Interviewer: What is the target?

Designer: It is a class IV alcohol dehydrogenase from Bacillales, possibly just one domain of it.

Interviewer: The target sequence is: MTNVISVEELIKNKVKYEKSDDKIITATLAVPSINGNVKLSFTKNDIHDFHDTTKNIDPNLPKNEADELYGNAGYNLVYSIVAEPNLRNKELQEAYGCKEPFEIVKKIFEEGETGDIMDFAFTKAGFKNGKVVEVEDLKN

The starting minibinder, 65 residues long, is: MSREELERRLDKNYFRLAAEAFRDAWIIMRKMKENGGVEELDEEDFFEIFFAILDELKEEMRRRA

Modelled complex:
């Protein structure tokens, strides 16, 4: 694709192109272990909050202790960005014996699925890939 | 081990590897700041380092398989 983006396109489609930390990102993801879909709804601010949480963890704690704290930050991120099903439902959390709300993520998703959701969120928020590169006209 | 089985194991371990990568990224961020030269490490730097470490952990797991 060699099309140069036009000013008219940028003006006409402001909502599509405007960058904002408050821009809502949505998606529907298939989750194999529950044979069903989940819907995500989040903003770049959810990723900022995750980053801030991990920044405040002491990485020099004993490794297994530190890894648990970093992992819990990840579970909490996924808890925050899954909009449907409503993971904040108290009856649901009680049925699964959750002490902390984010534990529902551990109870209903496989670890791999949790990681996939988290990776998807990082990607859509612009933190994975997306380098500016020169367009080549010919191969040598 | 088959290529398909290896990829399933990497998928099942993704979250654990990511948690390790978060920790290791902050260790590196801290060391880079302490050793001088880079005073303004930001959120984008963190994720760049995190994904680099995560890729290395995945490659290490592949080599051991």

Where do they meet?

Designer: At a mostly helical site. The target offers a hydrophobic surface around Phe50, Tyr70, Met118 and Phe122, loops carrying Pro59 and Phe127, and an acidic stretch with Glu111, Asp116 and Asp119. Two binder helices lie against it. All structures and outcomes here are computed, not measured.

Interviewer: The first round is W26D, in binder helix 1. What happens?

Designer: It ranks worse than the start. Trp26 spreads across target His51, Thr54, Lys55, Pro59 and Tyr70, hydrogen-bonding to Thr54. Aspartate reaches only Tyr70, and although it forms a hydrogen bond there, it is probably too short for this patch.

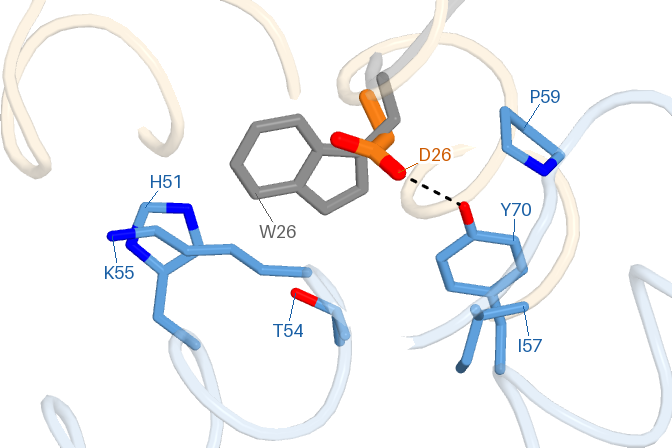
W26D, with the old side chain gray, the new one orange, and target residues including His51, Thr54 and Tyr70 blue. Each close-up shows one of several predicted models, with close polar atoms joined by dashes; only those that persist from model to model count as bonds in the text.

Interviewer: And D11T/F22N, on the same helix?

Designer: The modelled interface deteriorates. Thr11 gains a backbone hydrogen bond with target Gly112. Asn22 keeps target Tyr70 and bonds to the Thr54 backbone, but gives up the ring's contacts with target Phe50, Met118 and Phe122. Lost hydrophobic burial is the likely cost, though neither mutation is isolated.

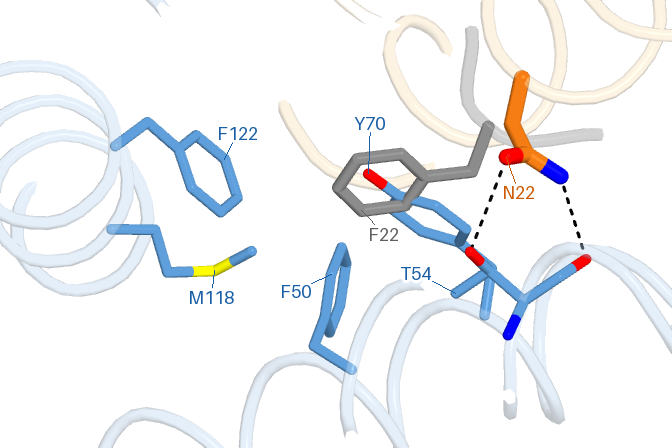
F22N beside target Phe50, Tyr70, Met118 and Phe122.

Interviewer: What about E20W/R23M, also in helix 1?

Designer: That ranks far worse. In the baseline, the best design so far, Glu20 forms a salt bridge with target Lys63, while Arg23 bonds to the Pro59 backbone and lies along Lys63, Ala66 and Tyr70. The mutant cannot be placed reliably, so its contacts and each mutation's share are unknown.

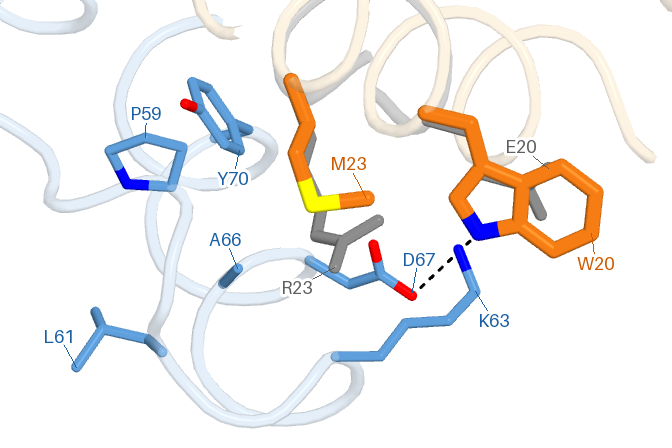
E20W/R23M near target Pro59, Lys63, Asp67 and Tyr70.

Interviewer: How does R16K fare on that helix?

Designer: The ranking is essentially unchanged. Either positive side chain only grazes target Glu111, and the start remains the baseline.

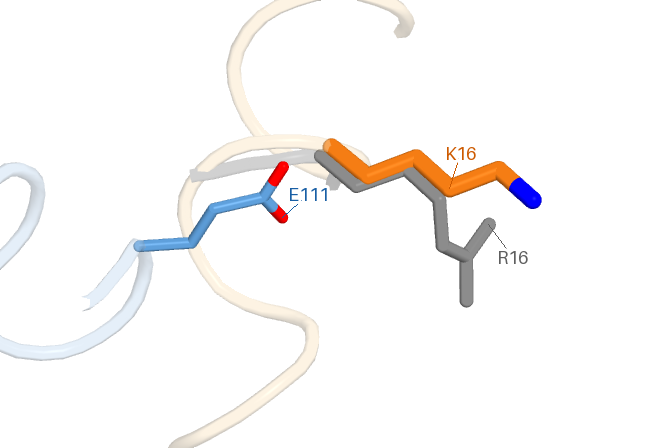
R16K with target Glu111.

Interviewer: And nearby Y14K?

Designer: It is predicted to improve binding. Tyrosine rests against target Gly115 and Asp119, hydrogen-bonding to the latter. Lysine keeps the Gly115 contact and forms a salt bridge with Asp116, suggesting that positive charge suits this acidic stretch. Y14K joins the baseline.

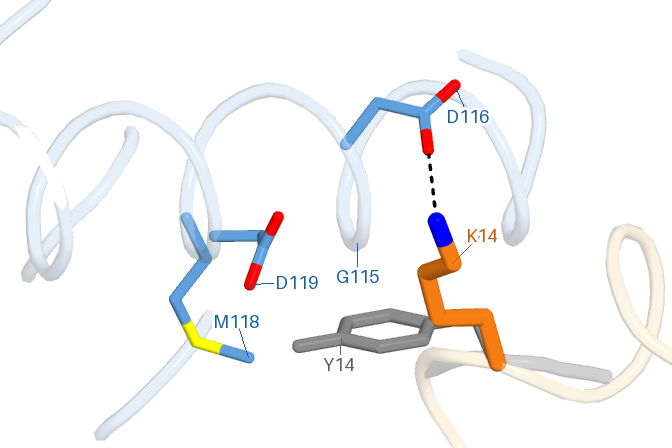
Y14K facing target Gly115, Asp116 and Asp119.

Interviewer: What does F15Y do next door?

Designer: It is computed to be unfavorable. Both rings nestle among target Gly71, Gly74, Tyr75, Glu111, Thr114 and Met118, and tyrosine adds hydrogen bonding to the target backbone. The contacts don't explain the decline. Perhaps burying a hydroxyl costs more than the bonding repays.

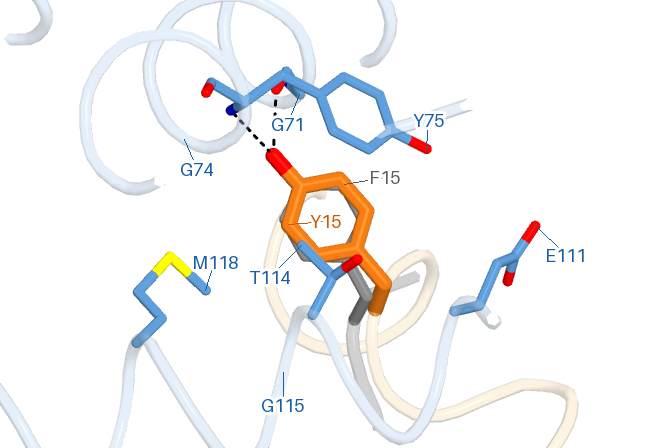
F15Y among target Gly71, Gly74, Tyr75 and Met118.

Interviewer: Moving to helix 2, what about E43S?

Designer: It ranks worse. Glu43 lies against target His48, His51 and Phe127, hydrogen-bonding to His48. Serine bonds to both histidines but loses the packing against His48, which may matter more.

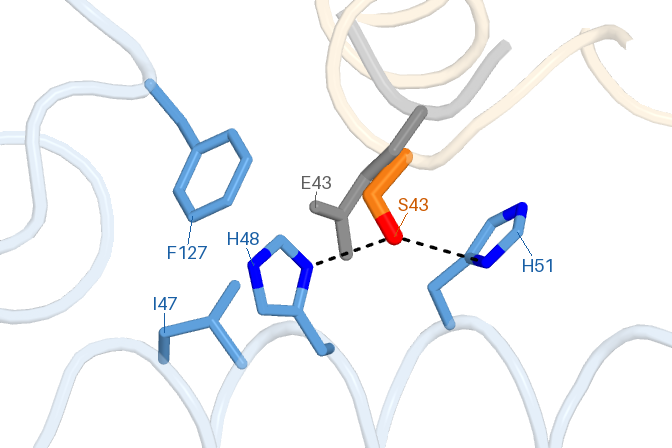
E43S beside target His48, His51 and Phe127.

Interviewer: And E44Y, one position along?

Designer: The modelled interface holds level. Both side chains touch target Phe127. Tyrosine adds a hydrogen bond to the target's Lys44 without evident benefit, so the binder keeps Glu44.

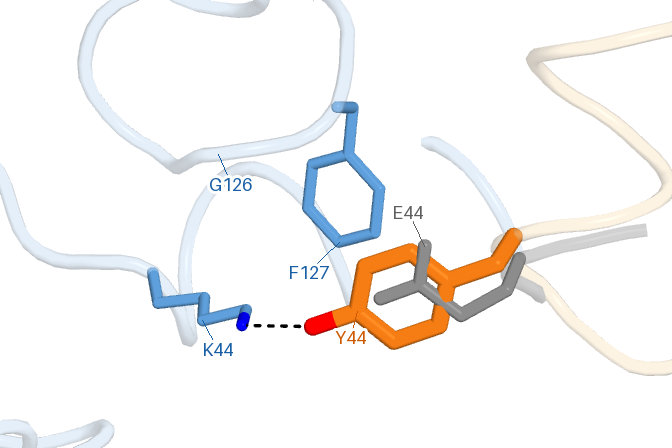
E44Y near target Lys44 and Phe127.

Interviewer: What comes of D11N/E43R, one mutation on each helix?

Designer: The pair is predicted to impair binding. Asn11 removes a negative charge near target Asp116. Arg43 gains a salt bridge to target Asp52 but loses the His48 hydrogen bond and the Phe127 contact. Those losses may outweigh the better charge pairing, though the mutations aren't separated.

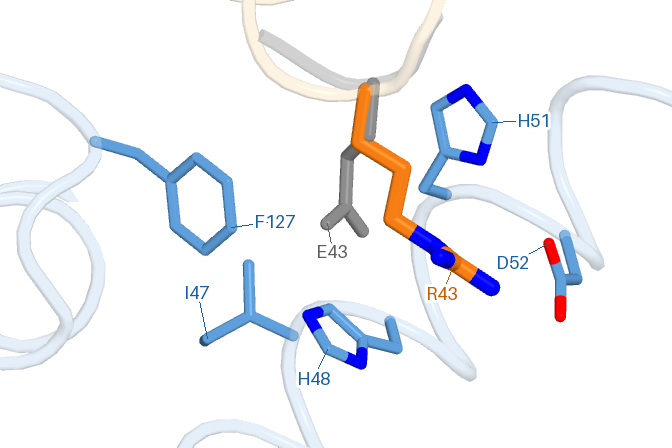
E43R with target His48, His51, Asp52 and Phe127.

Interviewer: And A18M/F51W, again on both helices?

Designer: The modelled interface improves. Ala18 hardly reaches target Met118, whereas methionine fits against Gly115, Met118 and Phe122. Trp51 keeps phenylalanine's contacts with target Phe122 and Lys128, adds Asp119, and hydrogen-bonds to the Phe127 backbone. Binder Lys14 also gains a salt bridge to Asp119. Fuller coverage around Phe122 plausibly helps, but neither mutation can take sole credit. Both enter the baseline.

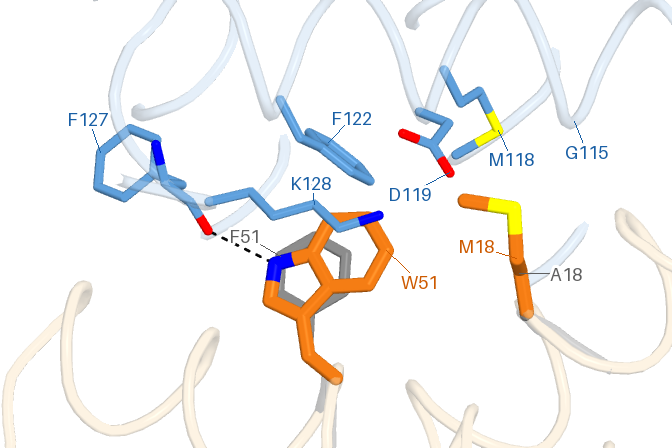
A18M/F51W around target Met118, Asp119, Phe122 and Phe127.

Interviewer: How does R16K/W26R compare?

Designer: It ranks about the same and isn't kept. Position 16 still only brushes target Glu111. Arg26 preserves tryptophan's contacts with target Thr54, Lys55, Pro59 and Tyr70, and hydrogen-bonds to His51 and Thr54. Unlike aspartate, it seems long enough to span the patch.

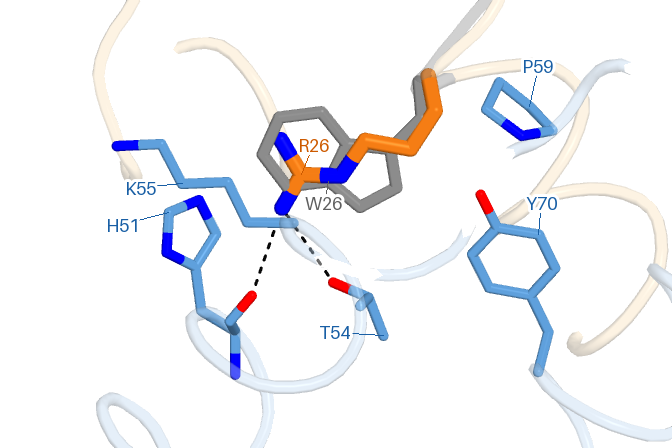
W26R against target His51, Thr54, Pro59 and Tyr70.

Interviewer: What about E20G/E43G?

Designer: That combination is computed to be unfavorable. Gly20 escapes the like charge of target Asp67 but forfeits the Lys63 salt bridge. Gly43 loses target His48 and scarcely meets His51 or Phe127. Either loss could matter, as could glycine's tendency to destabilize helices.

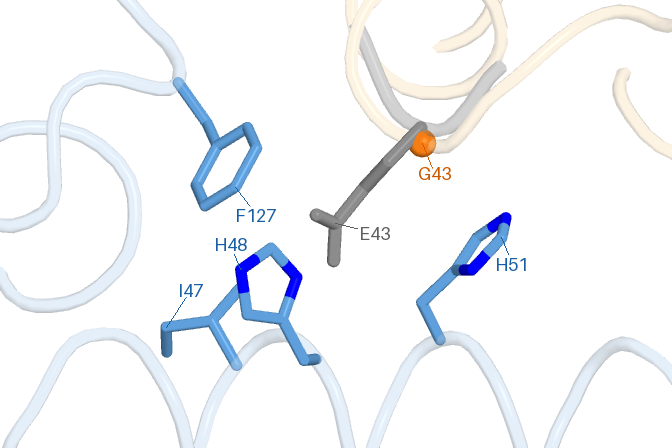
E43G near target His48, His51 and Phe127.

Interviewer: And R30H/E44P, in helices 1 and 2?

Designer: Predicted binding hardly shifts, so the baseline stands. His30 still touches target Pro59 but lacks arginine's hydrogen bonds to the Lys55 and Ile57 backbones. Pro44 lets go of target Phe127. Those interactions appear dispensable.

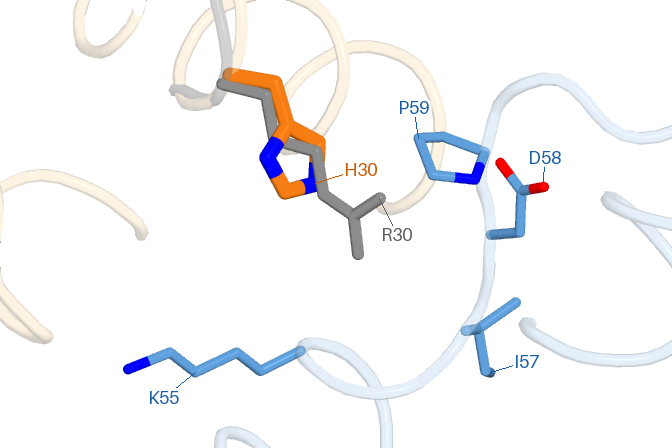
R30H beside target Lys55, Ile57 and Pro59.

Interviewer: What happens with E44Y/F47V in helix 2?

Designer: The modelled interface deteriorates sharply. Tyr44 again bonds to target Lys44. Binder Phe47 contacts target Ile47, Phe122 and Phe127, while valine reaches only Phe127, and binder Met18 also loses Phe122. Since E44Y alone is neutral on an earlier baseline, removing the ring is the likelier cause.

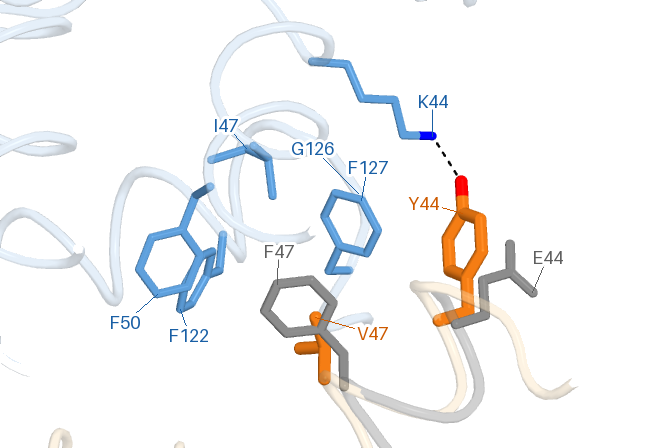
E44Y/F47V with target Lys44, Ile47, Phe122 and Phe127.

Interviewer: And S2T, in the binder's opening loop?

Designer: It leaves the ranking about where it is and isn't adopted. Neither residue makes lasting contact with the target.

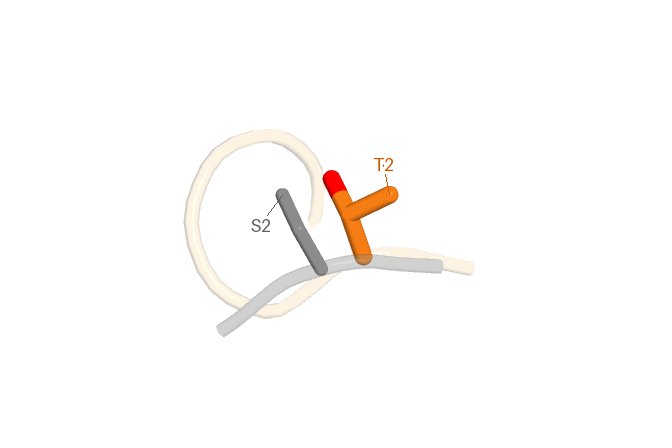
S2T, with no target residue close enough to draw.

Interviewer: What does W26R do alone?

Designer: It ranks level with the baseline, again covering much of tryptophan's patch. Binder Arg30 trades its hydrogen bonds to the target backbone for a salt bridge with Asp58. Reach seems more important than aromaticity here, but Trp26 stays.

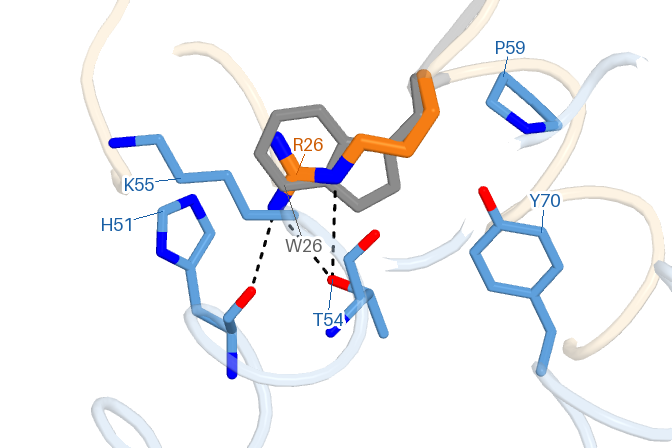
W26R among target His51, Thr54, Lys55 and Tyr70.

Interviewer: How about D11S/E43T?

Designer: The pair is computed to be roughly neutral and isn't carried forward. Ser11 removes the like charge near target Asp116. Thr43 hydrogen-bonds to target His48 and His51 and, like glutamate, sits against both and Phe127. Its methyl group may preserve packing that Ser43 loses, although D11S could be masking a cost.

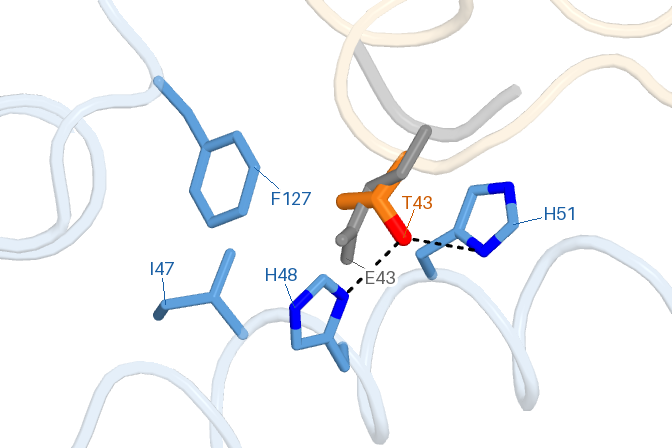
E43T facing target His48, His51 and Phe127.

Interviewer: And F46P, within helix 2?

Designer: It is predicted to impair binding severely. Proline still touches target His51, as phenylalanine does, but binder Phe22 loses target Met118 and binder Arg23 loses target Pro59. Proline lacks the backbone hydrogen that helical bonding needs, so it may distort helix 2 and displace helix 1.

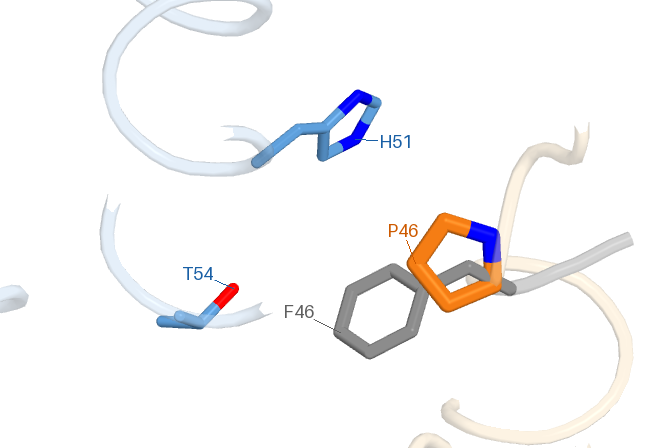
F46P near target His51 and Thr54.

Interviewer: What does R16K do on this baseline?

Designer: The round brings no appreciable change. Lysine, like arginine, only skims target Glu111.

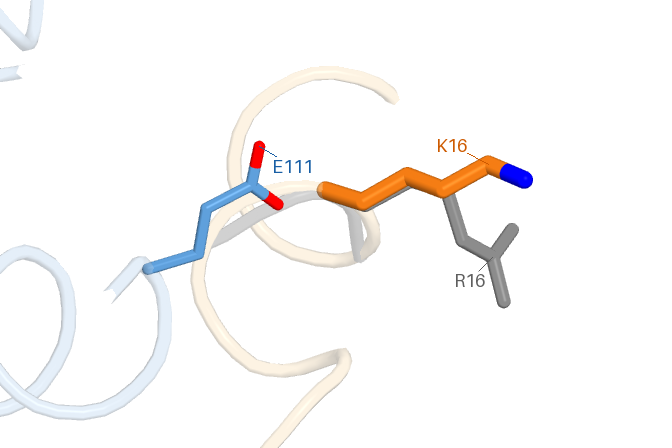
R16K beside target Glu111.

Interviewer: Which design comes out best overall?

Designer: The one carrying Y14K/A18M/F51W, which ranks better than the start and has a confidently predicted interface. Its sequence is: MSREELERRLDKNKFRLMAEAFRDAWIIMRKMKENGGVEELDEEDFFEIFWAILDELKEEMRRRA

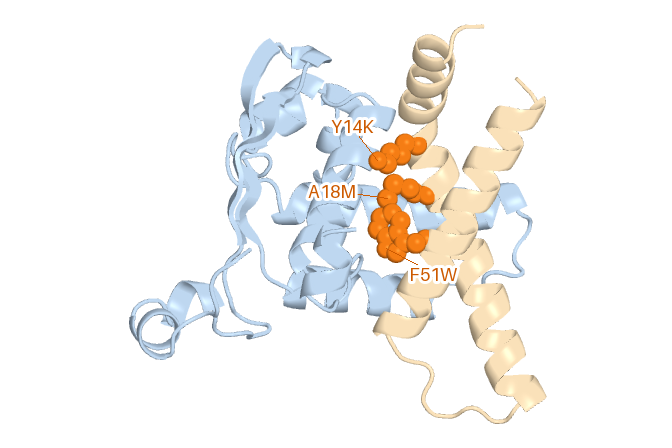
The final complex, with the target pale blue, the binder pale orange and the Y14K/A18M/F51W side chains as orange spheres.

Interviewer: So what does this target want from a binder?

Designer: The predictions favor a broad hydrophobic face. Binder Phe15 lies over target Gly71 and Gly74, while binder Met18, Phe22, Phe47, Phe50 and Trp51 surround target Phe122.

Around that core, they favor lysine at binder position 14, facing target Asp116 and Asp119, and a long side chain at 26, either tryptophan or arginine. Position 43 appears to need contact with target His48, His51 and Phe127 together, supplied by glutamate or perhaps threonine. Binder Glu20 and Arg23 are best retained, though that evidence comes from paired mutations. Positions 2, 16, 30 and 44 tolerate the substitutions tried.

They disfavor tyrosine at 15, aspartate at 26, serine at 43, proline at 46, and variants that remove the ring at 22 or 47. Across these models, an extra hydrogen bond or salt bridge seems a poor trade for lost packing in the core.